Fitting a helical minibinder to dihydroneopterin aldolase

This site on dihydroneopterin aldolase from Candidatus Bathyarchaeota mixes oily side chains with exposed backbone and a loop rich in tyrosine and arginine. A binder has to cover the oily parts without stripping water from polar groups that it cannot partner. Here the binder is a pair of helices, 70 residues in all. Structures and binding effects alike come from computation, and none has been tested experimentally.

The target sequence: MMEDPAEKFFSSKLSARERAVFEAGVALGAIYHQLVGFPVSRKPEVLRLLGEAFSKAFSLQPYRVKVKVSIAEDRLSSKPEDGSPYRRYEALRGDQLNVEVEVSYKDAKVKACLRYLPELGYPLMYVEDLQQP

The starting binder: GELEQAIRDTARGLALAKSIRANFAGQLAADGPEETRSRRDMREALPVVQMVIDDMEDFLARLRREYAAQ

Backbone model:
Amino acid sequence: MMEDPAEKFFSSKLSARERAVFEAGVALGAIYHQLVGFPVSRKPEVLRLLGEAFSKAFSLQPYRVKVKVSIAEDRLSSKPEDGSPYRRYEALRGDQLNVEVEVSYKDAKVKACLRYLPELGYPLMYVEDLQQP
Amino acid sequence: GELEQAIRDTARGLALAKSIRANFAGQLAADGPEETRSRRDMREALPVVQMVIDDMEDFLARLRREYAAQ
Repeated sequence: MMEDPAEKFFSSKLSARERAVFEAGVALGAIYHQLVGFPVSRKPEVLRLLGEAFSKAFSLQPYRVKVKVSIAEDRLSSKPEDGSPYRRYEALRGDQLNVEVEVSYKDAKVKACLRYLPELGYPLMYVEDLQQP
Repeated sequence: GELEQAIRDTARGLALAKSIRANFAGQLAADGPEETRSRRDMREALPVVQMVIDDMEDFLARLRREYAAQ
């Protein structure tokens, strides 16, 4: 059994599943804050490569079994700015990000997401699935 | 004008991309020497971020040359 030296700082009432939910939320928040503002172009191949690169890079953290990042091309700026010789990049916004994080802590597994939800009008970070022990 | 704003926007975006590159590189340097799948994945991500940085540096340099020529 792998020992978690930080466990003693958490409430003794916190279950492994609750800890996994907490870690999933921390992961989504950290990814969001690092990516908002990143310069993106409208080239689909570049957006795909960036999503793959971010998916790989953000997996290098404790408890993150899988990270998937993609950038929604259809929410990037319209074509009028494409004619400008000075407009090549735009700042990535939260409503353009799709993030999936799977966290495993002990035997608890959690899937959490960041997605723009049209019915809410804003991107939501939420727990999508909890694996029963 | 439009050119000056483009220079500011490009410089800001470039700084953010460099900050992410530095964070990724720092994580690689801070972890142990063992090559794990996660470390290999991170090392493979850096060139993609670097590609954006290189293109933006070239673009920014062109904008600055145009501004200096006014």

Each mutant is compared with the parent sequence, meaning the best design up to that point. Replacements carry forward only when the mutant improves on it.

D41L+M56V, both on the binder's second helix, makes the modelled interaction much stronger. Leucine keeps the aspartate's contact with target K56 and also reaches target L60, plausibly extending the oily interface. Valine sits against target P39 and Y89, as methionine did. Elsewhere, binder A6 and D9 engage target R87 and binder L16 meets target F38, while binder D55 loses its salt bridge to target R88. Neither replacement can be credited alone, and both enter the parent sequence.

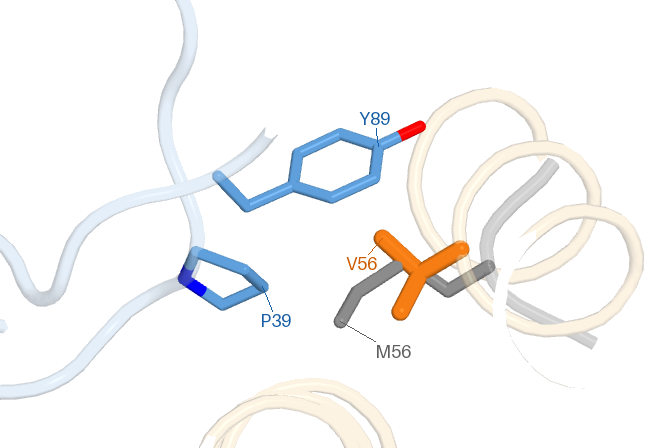
M56V beside target P39 and Y89, with the old side chain gray, the new one orange and target residues blue. Only one of the repeated predictions is pictured each time, with dashes for its possible hydrogen bonds; the text follows the consensus of the predictions, so the two can differ.

With F24V+F59V, the modelled interaction gets far weaker. In the parent sequence, F24 on the first helix lies against target F54, A57 and F58, while F59 on the second meets the target loop at Y86, R88 and Y89. The mutant cannot be placed reliably. Valine may be too short for these patches, and it is also a poor helix former.

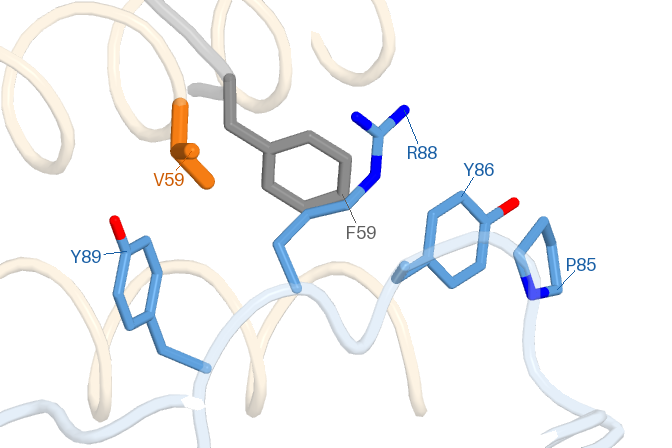
F59V with target P85, Y86, R88 and Y89.

L3G+F24W leaves the modelled interaction about the same. Glycine gives up most of the leucine's contact with target Y86, and tryptophan keeps target F54 and A57 but loses F58. A larger ring seems acceptable at binder position 24.

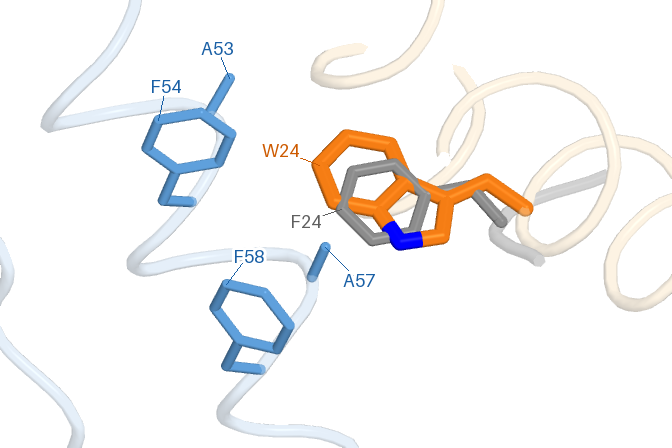
F24W with target A53, F54, A57 and F58.

A6T+A17L, on the first helix, weakens the modelled interaction greatly. Binder A6 normally rests on target Y86 and R87, and binder A17 on target F38 and P39. Bigger side chains may crowd these spots, though there is no dependable model of the complex to show it.

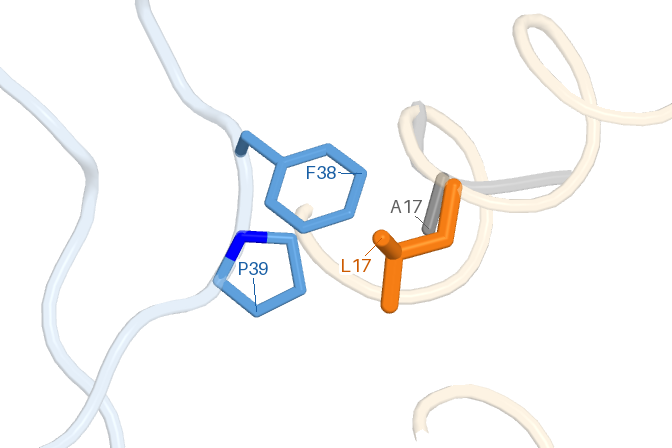
A17L laid onto the parent's pose, near target F38 and P39.

For L41F+F59I, the modelled interaction is much weaker, and the binder's placement becomes uncertain. Isoleucine removes the ring that lay against target Y86, R88 and Y89, while phenylalanine adds bulk where leucine met target K56 and L60. Either could be responsible.

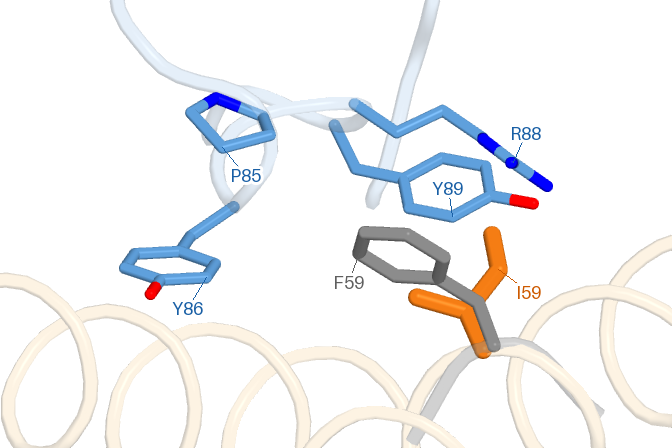
F59I laid onto the parent's pose, near target P85, Y86, R88 and Y89.

M42Y+E44D makes little difference to the modelled interaction. Both second-helix positions keep their roles: tyrosine covers target A57 and L60 as methionine did, and the shorter acid still forms a salt bridge with target K56.

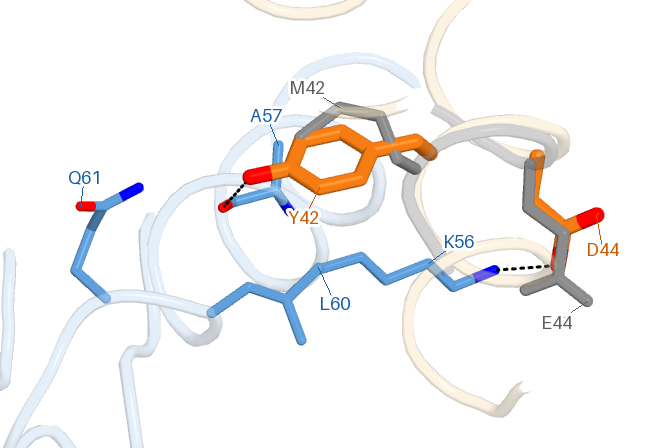
M42Y+E44D with target K56, A57, L60 and Q61.

A45G+F59Y gives a weaker modelled interaction. Tyrosine keeps the ring's contacts and adds hydrogen bonds to the backbone of target P85 and Y86. Glycine, however, only grazes target A53, where alanine fitted closely, and binder A6 and D9 let go of target R87. Losing the methyl group may loosen both the packing and the second helix.

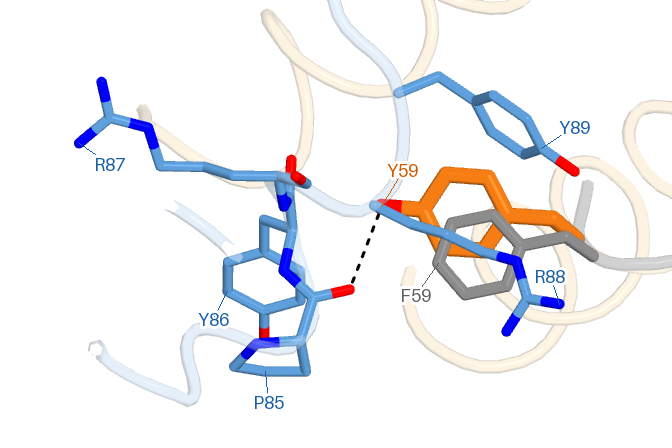
F59Y with the target loop from P85 to Y89.

After Q27N+R62G, the modelled interaction is essentially unchanged. Binder Q27 only brushed target A57 and Q61, and binder R62 sat near another positive charge, target R88. Neither new residue holds a contact, and removing the possible repulsion brings no evident gain in this pairing.

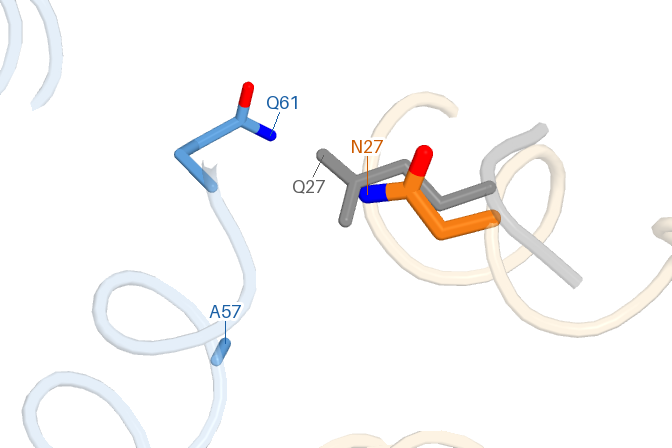
Q27N with target A57 and Q61.

E2Q+S38N also keeps the modelled interaction level. Near the binder's N terminus, glutamine stays against target Y86 but drops the hydrogen bond to target S84, which appears dispensable. On the second helix, asparagine touches target L60 just as serine did.

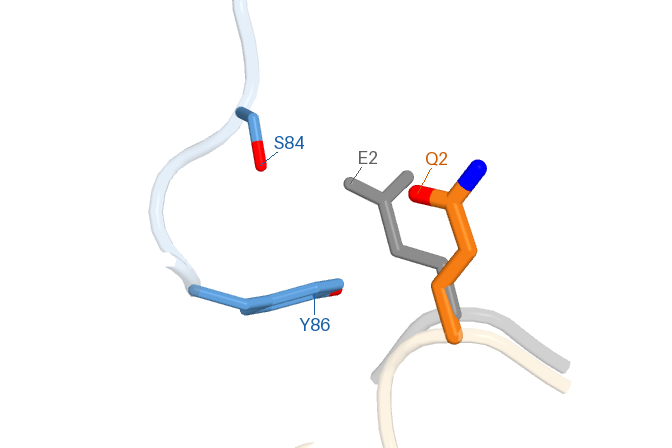
E2Q with target S84 and Y86.

With D9E+F24A, the modelled interaction weakens sharply. Glutamate has the same charge as aspartate, yet does not keep the salt bridge to target R87. Alanine loses the ring's hold on target F54, A57 and F58. Uncovering that oily patch is a likely cost, although the two effects are not separated.

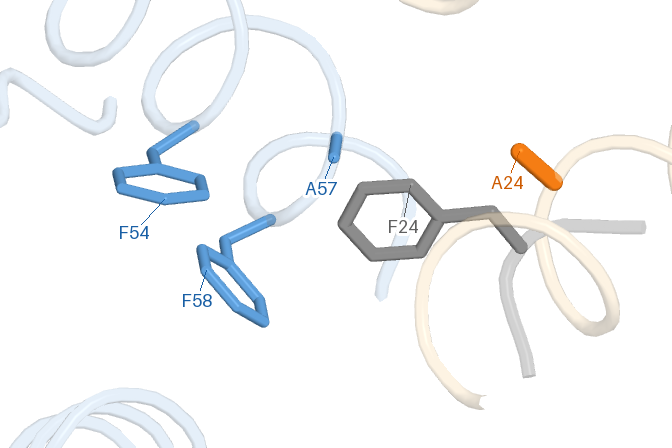
F24A with target F54, A57 and F58.

Q5S+F59Y hardly shifts the modelled interaction. On the first helix, serine hydrogen bonds to target R87, which glutamine scarcely reached. Tyrosine retains the loop packing and bonds to the backbone of target Y86. New hydrogen bonds need not pay, perhaps because they replace bonds to water. The result also points toward A45G as the liability in A45G+F59Y.

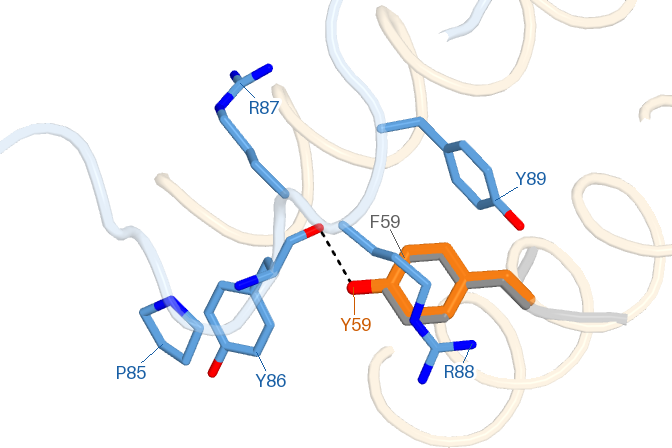
F59Y beside target P85, Y86, R87, R88 and Y89.

S38L+V56I makes the modelled interaction weaker. Leucine still meets target L60, isoleucine still meets target P39 and Y89, and binder D55 even regains its salt bridge to target R88. The contacts do not explain this decline.

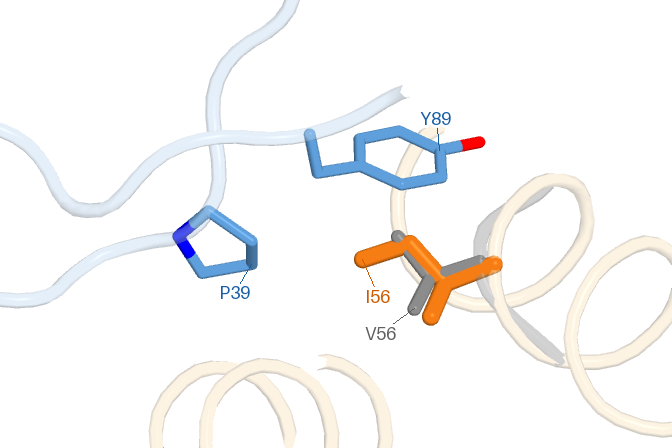
V56I with target P39 and Y89.

With E2D+S38E, the modelled interaction holds steady. The shorter aspartate loses the bond to target S84 and most of the contact with target Y86, again suggesting that binder E2 contributes little. Glutamate takes over the serine's place against target L60.

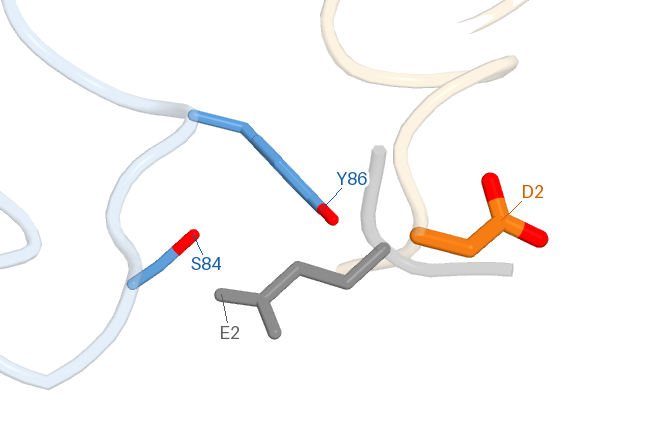
E2D with target S84 and Y86.

E2N+L63Y produces a far weaker modelled interaction. Asparagine loses touch with target S84 and Y86. Late in the second helix, where leucine met target Y86, tyrosine covers both P85 and Y86 and bonds to their backbone. Meanwhile binder A6, N23 and F24 lose their respective contacts with target R87, Q34 and F58, so the local gain may come at the expense of the first helix's fit.

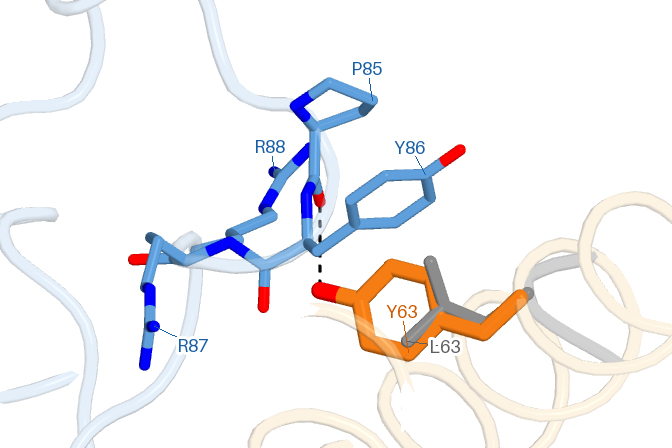
L63Y with target P85, Y86, R87 and R88.

D55S+F59Y leaves the modelled interaction roughly where it was. The backbone hydrogen bond between binder D55 and target Y89 disappears. Tyrosine stays on target R88 and Y89, trading packing against target Y86 for a bond to the backbone of P85. The salt bridge from binder D9 to target R87 also goes, so it seems not to be essential.

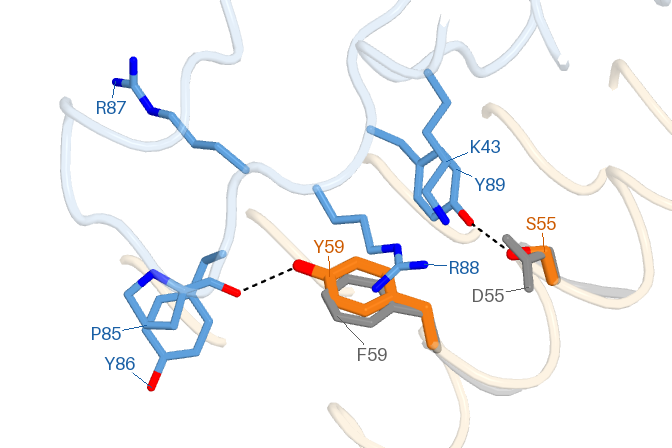
D55S+F59Y with target K43 and the loop from P85 to Y89.

For A45R+D55A, the modelled interaction is much weaker, with no trustworthy arrangement of the complex. Arginine probably cannot fit where the small alanine faced target A53. Since binder position 55 accepted serine despite losing its bond to target Y89, A45R is the likelier cause.

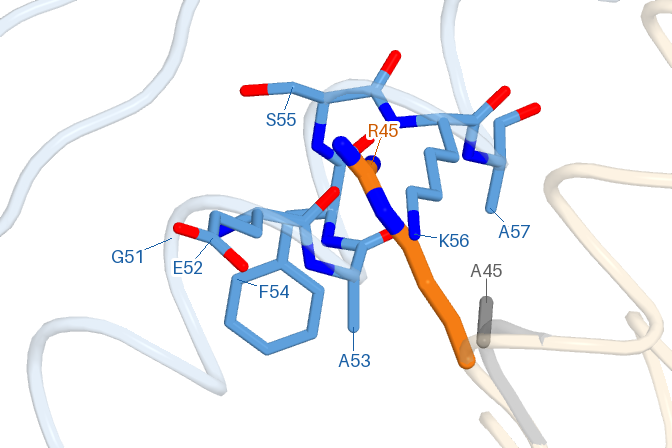
A45R laid onto the parent's pose, along the target helix from G51 to A57.

S38G+F59Y greatly weakens the modelled interaction. Glycine leaves target L60 and only skims target K56, tyrosine retains just target Y86, and binder A6 and D9 part from target R87. F59Y is tolerated in other pairings, so a plausible reading is that glycine loosens the second helix and shifts the binder.

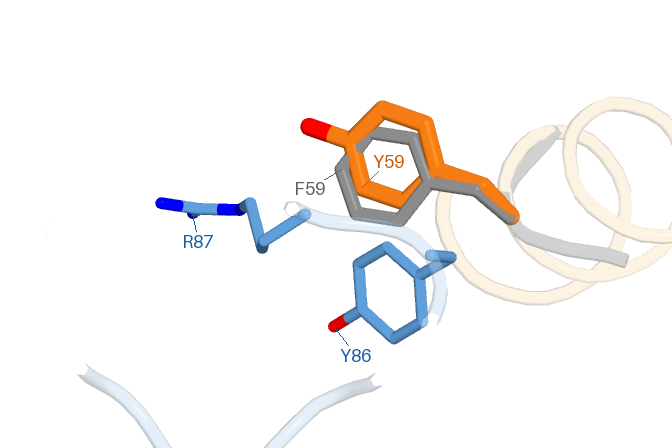
F59Y near target Y86 and R87, with the old binder laid onto the new pose.

With L16K+S38K, the modelled interaction gets stronger. On the first helix, leucine lay against target G37 and F38. Lysine instead runs along target Q34 and G37 and hydrogen bonds to the backbone of target H33, Q34 and V36, although binder N23 loses its bond to target Q34. An amino group on a flexible chain suits a cluster of backbone carbonyls, which may explain the gain. Binder K38 keeps the contact with target L60 and could also contribute. Both replacements are kept.

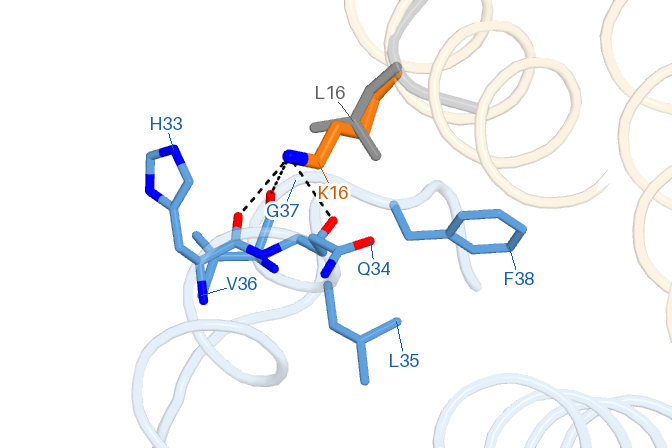
L16K with the target segment from H33 to F38.

The best design of the series carries L16K+S38K+D41L+M56V. Its interface is modelled with confidence, and its predicted interaction is much stronger than that of the starting binder.

Its sequence: GELEQAIRDTARGLAKAKSIRANFAGQLAADGPEETRKRRLMREALPVVQMVIDDVEDFLARLRREYAAQ

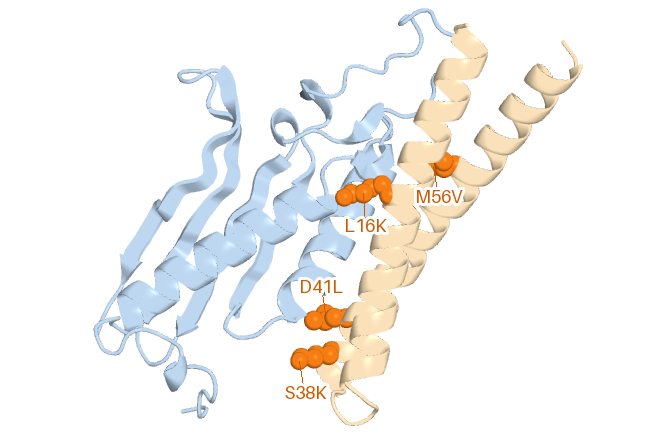
The whole final complex, with the target pale blue, the binder pale orange and side chains that differ from the start as orange spheres.

The predictions favor a binder with an aromatic ring at position 24, against the target's F54 and A57, and another at 59, against the target loop around Y86. Phenylalanine serves at both, with tryptophan tolerated at 24 and tyrosine sometimes tolerated at 59. Between them, binder I20, V48, V49 and V52 cover the oily surface around target F38 and L50, though no mutant tests them. Alanine is favored at binder positions 6, 17 and 45. So are two pairs: leucine at 41 with valine at 56, and a backbone-bonding lysine at 16 with lysine at 38. Binder positions 5, 27, 42, 44 and 62 appear more forgiving.

Because all replacements come in pairs, the warnings are inferences. The predictions argue against removing either ring, adding bulk at the close-fitting alanines or at binder position 63, and putting glycine at binder position 38 or 45. They favor extra hydrogen bonds only when the surrounding packing survives.